A glutamine sat in the middle of the site on this target, a pyridoxamine 5'-phosphate oxidase family protein. It lay on a strand beneath the first of two helices in a 71-residue minibinder, while the second helix covered neighbouring strands.

Target sequence: MSTDQQPAVDLLARTDHGRVATTLGALPFLAPARHIVADERLLLRMPRSNGHHHACVDRVVAYGADNLDSAGPGDDLWSVQVIGTCEPHEPTAEQIERFGPARDAMVYLRIEPRLSTLHAADGGLERRFGPTL

Starting binder sequence: DEKEDLLVAAVFLYVYRYYRFSMALKKKLEKAKDVDPEEIKKEMERFKKRIPESMQEFEKELEEEIKKMFE

Predicted structure:
């Protein structure tokens, strides 16, 4: 079966940050990043000085984002993980504007999704429990 | 080994996301007024029971995708 990445990509487009899972030495490490979705691809931005991009460039990575801290009372909760190839990206001026201001020198990466997972709890749970859950 | 590193990192992220999602769901249910605590407990147990199967499916799909990506 072909993996359908579109639902995860659509959800990622609603948010602007997450974390890349990588390794440092023998241990897993979560690197924070900002993201946007452009042309159904995931673009990431992270500070160059942190050096985390060195563990991501030209490798397969996992990226996760969610609405768990930003969801309102009536919103469904969701959390996605995308696994895909990661390459350096040269952003256009429009993409830099979409990422927003940055205090430090930034590096940009592009992830081509290959596999995704989704956790979700819809509003039906909240409606079953009364006017607000 | 890049394959091993990916597996470790991806599984770690999956577990991290599971715990965060479970805690967020629990907090959302607890903030709902007029909700029976036993109903919250039932819903959390139902959610918890589904995660092991989803994790097994994730691991199988991840191993298959790793074979494709590194071949």
């Amino acid at each position: 079966m072909s993996t359908d990445q579109q639902p995860a990509v659509d959800l990622l487009a609603r948010t602007d940050h997450g974390r890349v899972a990588t390794t440092l030495g023998a241990l897993p490490f979560l690197a924070p990043a900002r993201h946007i979705v452009a042309d159904e691809r995931l673009l990431l931005r992270m500070p160059r000085s942190n050096g985390h991009h060195h563990a991501c460039v030209d490798r397969v990575v996992a990226y996760g984002a969610d609405n768990l801290d930003s969801a309102g009372p009536g919103d469904d909760l969701w959390s996605v993980q995308v696994i895909g190839t990661c390459e350096p990206h040269e952003p256009t001026a429009e993409q830099i504007e979409r990422f927003g201001p940055a205090r430090d020198a930034m590096v940009y990466l592009r992830i081509e999704p290959r596999l995704s997972t989704l956790h979700a709890a819809d509003g039906g749970l909240e409606r079953r429990f009364g006017p607000t859950l | 080994d890049e394959k091993e590193d990916l597996l470790v990192a991806a599984v770690f992220l999956y577990v991290y996301r599971y715990y965060r999602f479970s805690m967020a769901l629990k907090k959302k249910l607890e903030k709902a007024k007029d909700v029976d605590p036993e109903e919250i407990k039932k819903e959390m147990e139902r959610f918890k029971k589904r995660i092991p199967e989803s994790m097994q499916e994730f691991e199988k799909e991840l191993e298959e995708e790793i074979k494709k990506m590194f071949e």

That glutamine, the target's Gln81, made hydrogen bonds with the binder's Arg17 and with its backbone at Ala10 and Tyr14. Every structure and binding effect described here is a computed estimate, plausible but never measured. All mutations were in the binder.

## Design 1

Leucine went in place of Glu2, tyrosine in place of Phe21, tryptophan in place of Lys28 and arginine in place of Lys68. On the target, Glu2 had touched Arg59 and Val60, Phe21 a patch including Leu77 and His119, and Lys28 the loop around Asp75, while Lys68 grazed Arg114. The combination was predicted to weaken binding greatly and was dropped. No reliable binding arrangement emerged, and no single mutation could be blamed.

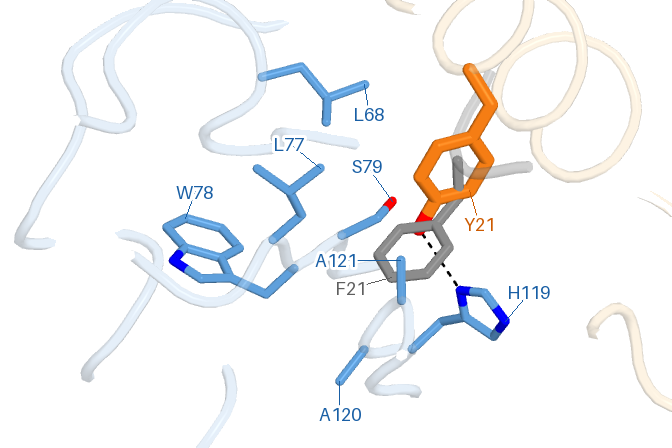
Tyrosine (orange) in place of Phe21 (gray), with target residues including Leu68, Leu77 and His119 in blue. Each close-up shows one of several predicted models, with close polar atoms joined by dashes; the text follows the consensus of the predictions, so the two can differ.

## Design 2

Alanine was put in place of Pro52, a second-helix residue with no lasting target contact. This was predicted to strengthen binding, and it became the best design so far. Alanine also stayed clear of the target, but the binder's Ile51 now reached target His119, and Phe21 reached target Ser79. Proline lacks the backbone NH that helices use for hydrogen bonding, so removing it may have steadied the helix.

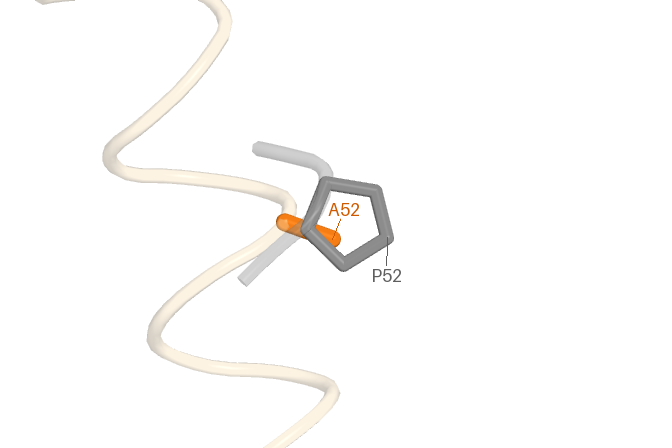
Alanine in place of Pro52, with no target residue near enough to show.

## Design 3

Valine in place of Arg20 removed a side chain that formed salt bridges with the target's Asp66 and Asp69 and lay against its Leu68. Predicted binding weakened sharply, so arginine stayed. Valine touched target Ser79 instead, and the binder shifted. A short, neutral side chain cannot pair with aspartates, which probably cost the helix an anchor.

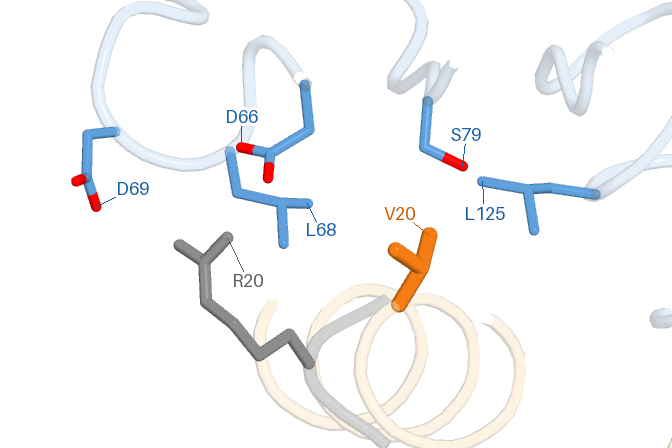
Valine in place of Arg20, near target Asp66, Leu68, Asp69 and Ser79.

## Design 4

Arginine was tried in place of Glu2, which rested against the target's Arg59. Predicted binding was essentially unchanged, and the mutation was not kept. The arginine only brushed target Asp58. Tolerance of a charge reversal suggested that this end of the helix contributed little.

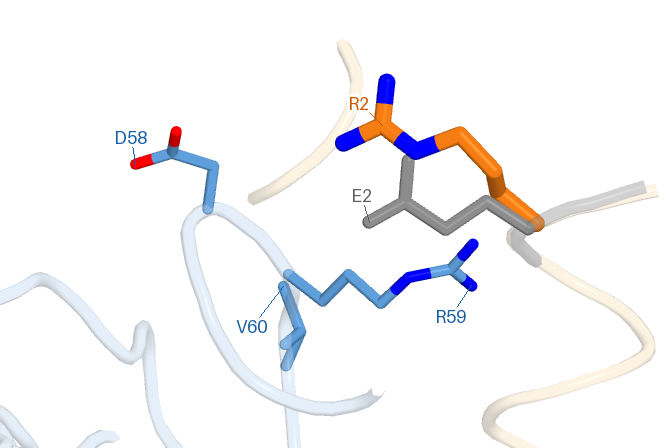
Arginine in place of Glu2, near target Asp58, Arg59 and Val60.

## Design 5

Tyrosine went in place of Lys28, which hydrogen-bonded to the target backbone at Pro73 and Asp75 and lay along Leu77. The change was predicted to weaken binding and was discarded. Tyrosine made only glancing contact with target Gly123. A rigid ring was probably a poor substitute for a flexible chain that brings an amino group to the loop's carbonyl oxygens.

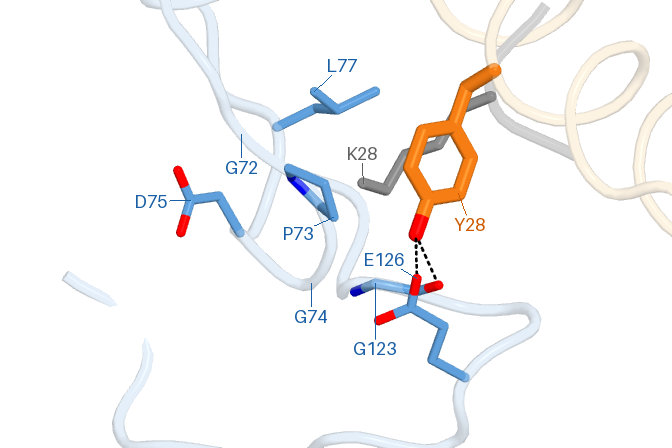
Tyrosine in place of Lys28, near target Pro73, Asp75, Leu77 and Gly123.

## Design 6

This design had asparagine in place of Tyr14, phenylalanine in place of Leu29, glutamine in place of Phe58 and arginine in place of Leu62. Their respective target partners had been Gln81 and Thr117; Phe129; Ile83, Leu115 and Thr117; and Leu115. Together they were predicted to weaken binding, and none was retained.

Asn14 scarcely reached target Gln81, while Phe29 added contact with target Leu125. Gln58 hydrogen-bonded to the target backbone at Leu118, and Arg62 to Gln81. These new bonds may not have repaid the loss of aromatic packing, though the mutations' separate effects were unresolved.

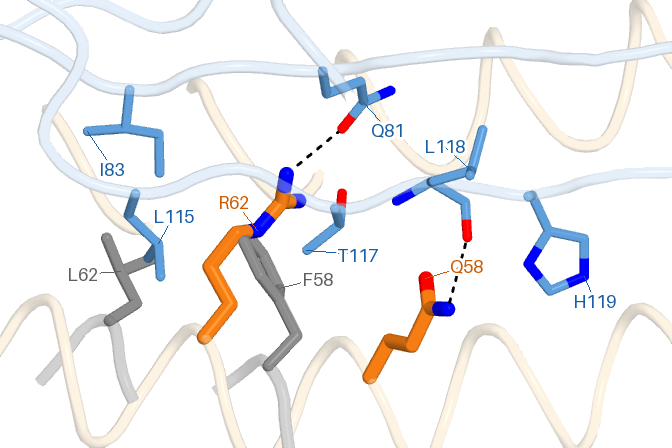
Glutamine in place of Phe58 and arginine in place of Leu62, near target Gln81, Ile83, Leu115 and Leu118.

## Design 7

Glutamate in place of Lys28 reversed the charge facing the target's Pro73, Asp75 and Leu77. Weaker binding was predicted, and lysine was retained. Glutamate hardly touched Leu77 and lost the hydrogen bonds to the loop. Like tyrosine, it presumably failed to supply a well-placed donor for the backbone carbonyls.

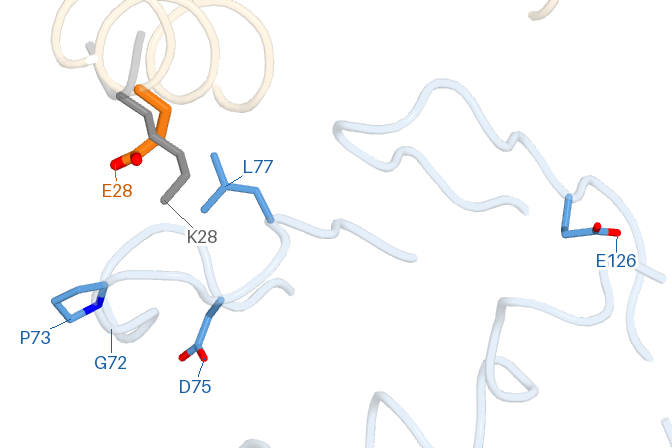
Glutamate in place of Lys28, near target Pro73, Asp75 and Leu77.

## Design 8

Serine was put in place of Leu13, which nestled against the target's Ala21, Ala62, Tyr63 and Gln81. The mutation was predicted to weaken binding and was set aside. Serine formed its own hydrogen bond to Gln81, but those from the binder's Ala10, Tyr14 and Arg17 disappeared. Leucine's nonpolar bulk probably both filled this spot and kept the surrounding bonds aligned.

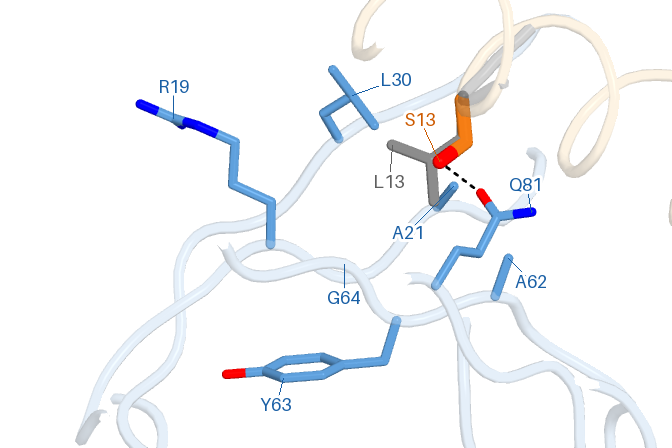
Serine in place of Leu13, near target Ala21, Ala62, Tyr63 and Gln81.

## Design 9

Methionine was tried in place of Ala24, which touched the target's Leu68. A large weakening of binding was predicted, so alanine remained. Methionine still touched Leu68, and the contacts did not explain the result. Crowding by the longer side chain was one possibility.

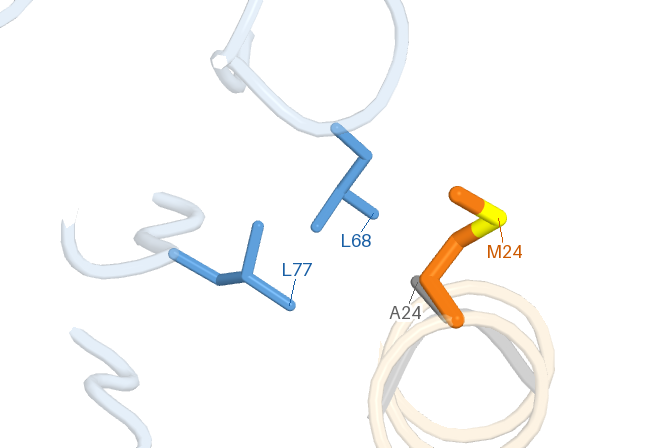
Methionine in place of Ala24, near target Leu68 and Leu77.

## Design 10

Tyrosine went in place of Phe21, this time alone. Phenylalanine had lain among the target's Leu68, Leu77, Trp78, Ser79, His119, Ala120 and Ala121. Binding was predicted to weaken, and the mutation was dropped. Tyrosine gained a hydrogen bond to the Leu77 backbone but lost Ser79, Ala120 and Ala121. Accommodating the hydroxyl may have drawn the ring away from part of this largely nonpolar patch.

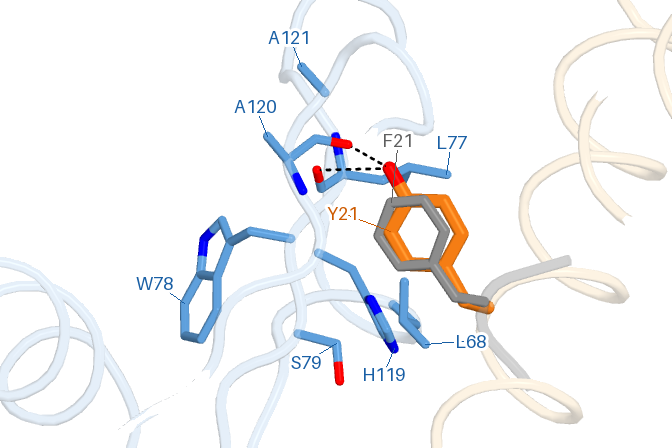
Tyrosine in place of Phe21, near target Leu77, Ser79, His119 and Ala121.

## Design 11

Arginine was put in place of Phe58, whose ring covered the target's Ile83, Leu115 and Thr117. This was predicted to weaken binding substantially and was not kept. Arginine held on to Thr117 alone. The exposed isoleucine and leucine probably needed a hydrophobic partner, a role that a charged side chain fills poorly.

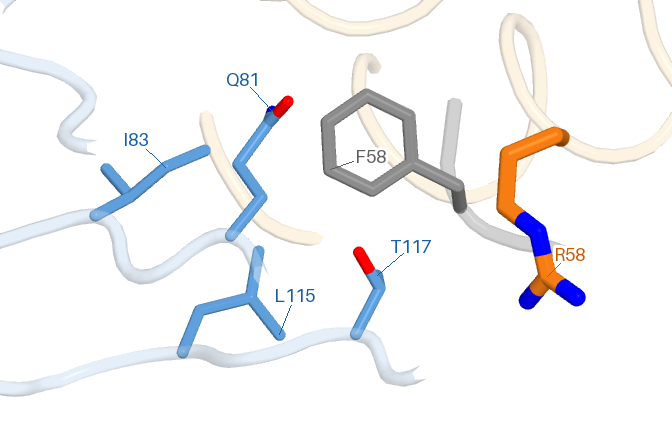
Arginine in place of Phe58, near target Ile83, Leu115 and Thr117.

## Design 12

Asparagine in place of Phe21 put a small amide where the ring had met the target's Leu68, Leu77, His119 and their neighbours. Predicted binding fell steeply, and the design was discarded. Asparagine merely grazed target Leu68 and Ala121. The binder shifted, losing its backbone hydrogen bonds to target Gln81. Nonpolar bulk here apparently helped seat the whole helix.

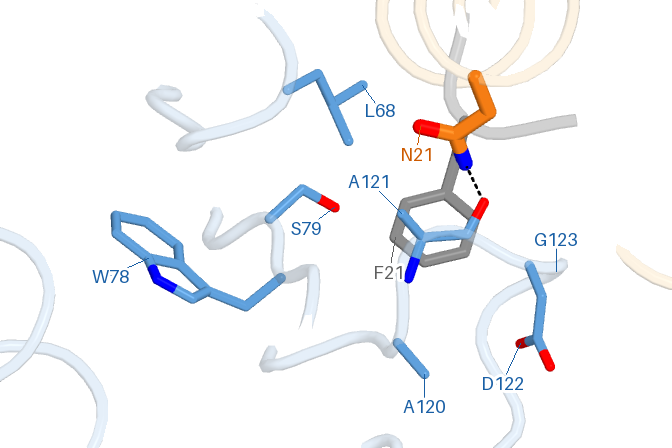
Asparagine in place of Phe21, near target Leu68, Trp78 and Ala121.

## Design 13

Arginine was tried in place of Tyr14, which lay against the target's Thr117 and bonded through its backbone to Gln81. The prediction was for much weaker binding, so tyrosine stayed. Arginine hydrogen-bonded to Thr117, but the binder's Ile51, Phe58 and Leu62 lost contact with target His119, Ile83 and Leu115, respectively. The tyrosine ring may have helped position the second helix.

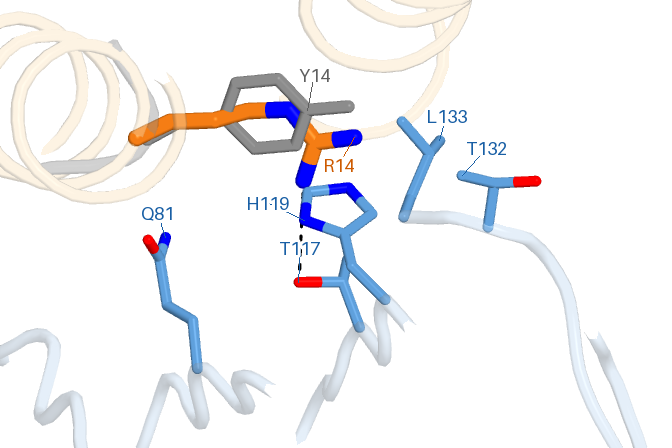
Arginine in place of Tyr14, near target Gln81, Thr117 and His119.

## Design 14

Aspartate went in place of Glu65, which packed against the target's Arg114 and formed a salt bridge with it. The shorter acid was predicted to weaken binding and was not adopted. It left Arg114 and only skimmed target Leu115 and Phe129. Keeping the charge was evidently not enough, perhaps because the packing had gone too.

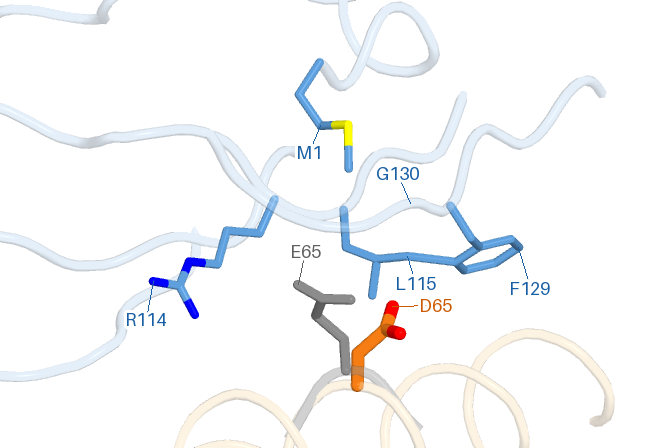
Aspartate in place of Glu65, near target Arg114, Leu115 and Phe129.

## Design 15

Alanine in place of Glu2 trimmed the side chain that touched the target's Arg59. No appreciable change in binding was predicted, and glutamate stayed. Alanine made no persistent target contact, again suggesting that this side chain was dispensable.

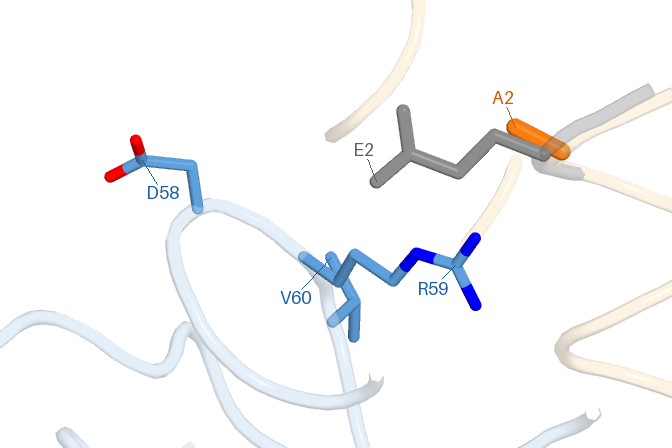
Alanine in place of Glu2, near target Asp58, Arg59 and Val60.

## Design 16

Histidine went in place of Tyr14, phenylalanine in place of Glu39, aspartate in place of Glu43 and lysine in place of Glu61. On the target, Tyr14 had met Gln81 and Thr117, Glu39 had grazed Arg128, Glu43 had formed a salt bridge with it, and Glu61 had touched Leu115. The set was predicted to weaken binding severely and was dropped.

His14 and Lys61 made only faint target contacts, and Phe39 and Asp43 made none that lasted. The binder's Glu65 also let go of target Arg114. The losses were too widespread to assign to one mutation.

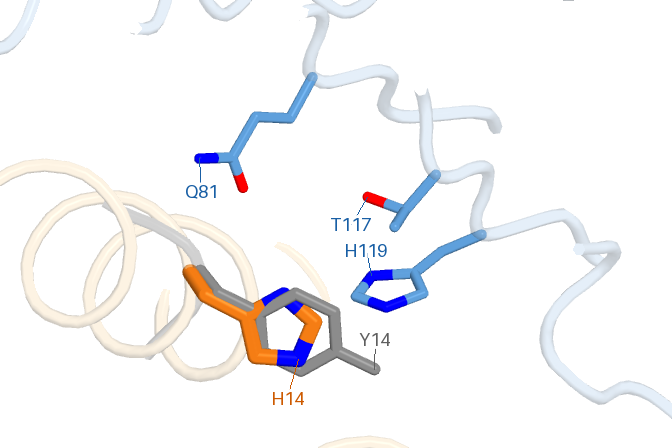
Histidine in place of Tyr14, near target Gln81, Thr117 and His119.

## Design 17

Glutamine was tried alone in place of Phe58, the partner of the target's Ile83, Leu115 and Thr117. Binding was predicted to weaken greatly, so phenylalanine remained. Glutamine scarcely reached Thr117, and the binder's Glu65 lost target Arg114. Since a neutral amide fared poorly just as arginine had, the likely problem was the missing hydrophobic ring more than charge.

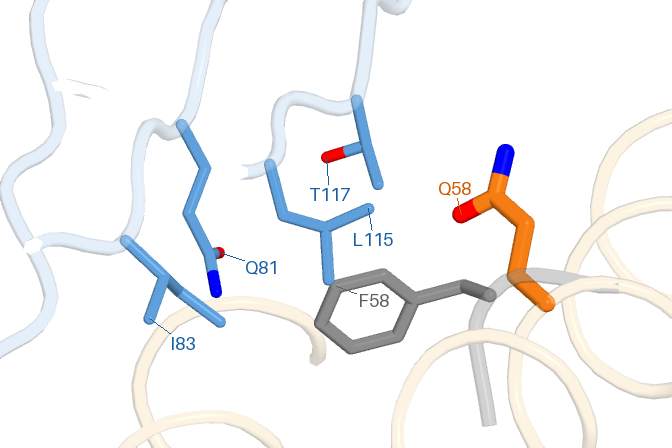
Glutamine in place of Phe58, near target Ile83, Leu115 and Thr117.

## Design 18

Alanine was put in place of Leu6, which touched the target's Val60, Val61 and Ile83. The mutation was predicted to strengthen binding and joined Ala52 in the best design so far. Alanine touched only Val60, so added contact could not explain the gain. The smaller side chain may have let the helix sit more comfortably on the strands.

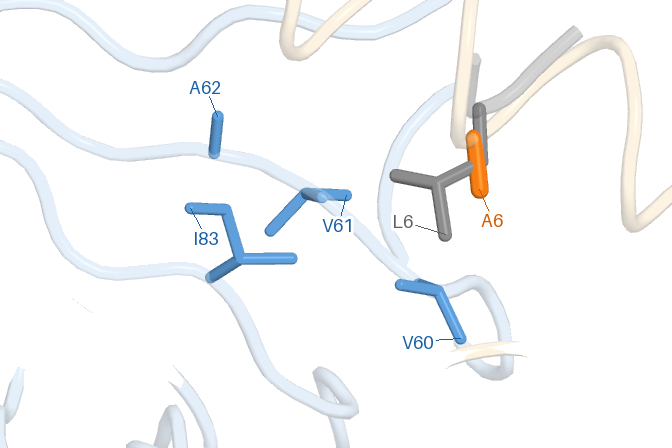
Alanine in place of Leu6, near target Val60, Val61 and Ile83.

## Design 19

This design put leucine in place of Phe21, tyrosine in place of Leu25, glutamine in place of Ile51 and threonine in place of Glu65. On the target, Phe21 had filled the patch around Leu77 and His119, Leu25 had touched Leu77, Ile51 had touched His119, and Glu65 had paired with Arg114. Stronger binding was predicted, and all four were carried forward.

Leu21 kept target Leu77, His119 and Ala121, and Tyr25 also settled against Ala121. Gln51 had no steady target partner, while Thr65 packed against target Arg114 and Leu115 without a salt bridge. No mutation could be credited alone, but neither the ring at position 21 nor the charge at 65 was indispensable in this combination.

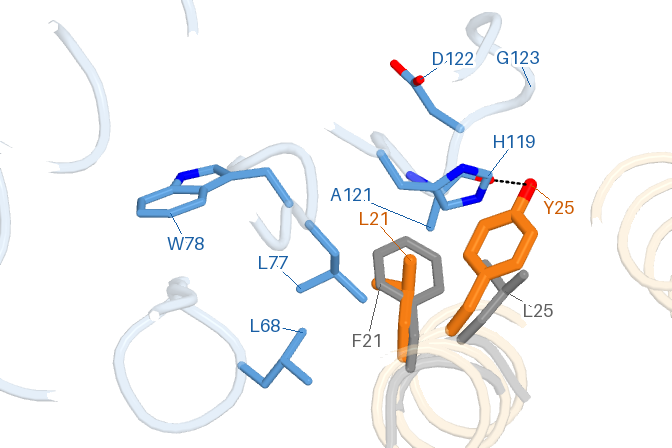
Leucine in place of Phe21 and tyrosine in place of Leu25, near target Leu77, His119 and Ala121.

## What the target asked of a binder

Design 19 was the best overall, carrying Ala6, Leu21, Tyr25, Gln51, Ala52 and Thr65. It was predicted to bind far more strongly than the starting design, with a confidently modelled interface.

Final binder sequence: DEKEDALVAAVFLYVYRYYRLSMAYKKKLEKAKDVDPEEIKKEMERFKKRQAESMQEFEKELEETIKKMFE

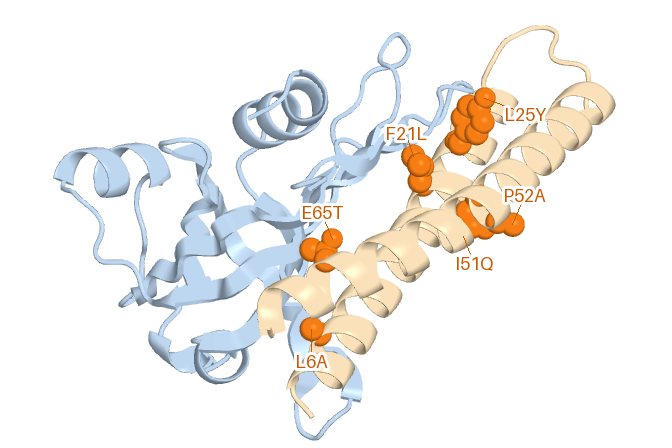
The final complex, with the target pale blue, the binder pale orange and side chains that differ from the start as orange spheres.

The predictions favored a hydrophobic core around the target's Gln81: leucine at binder position 13, leucine or phenylalanine at 21 against target Leu77 and His119, and phenylalanine at 58 over target Ile83. Tyrosine was preferred at 14. Binder Arg17 bonded to target Ser79, Val80 and Gln81, though it was never varied.

At the edges, they favored arginine at binder position 20 for target Asp66 and Asp69, lysine at 28 for the loop backbone, and a residue at 65 that packed against target Arg114. Alanine suited positions 6, 24 and 52, while position 2 was permissive.

The changes to avoid, by these predictions, were polar or charged replacements in the core, loss of the positive side chains at 20 and 28, extra bulk at 24, aspartate at 65 and proline within the second helix. A new hydrogen bond generally did not make up for lost packing.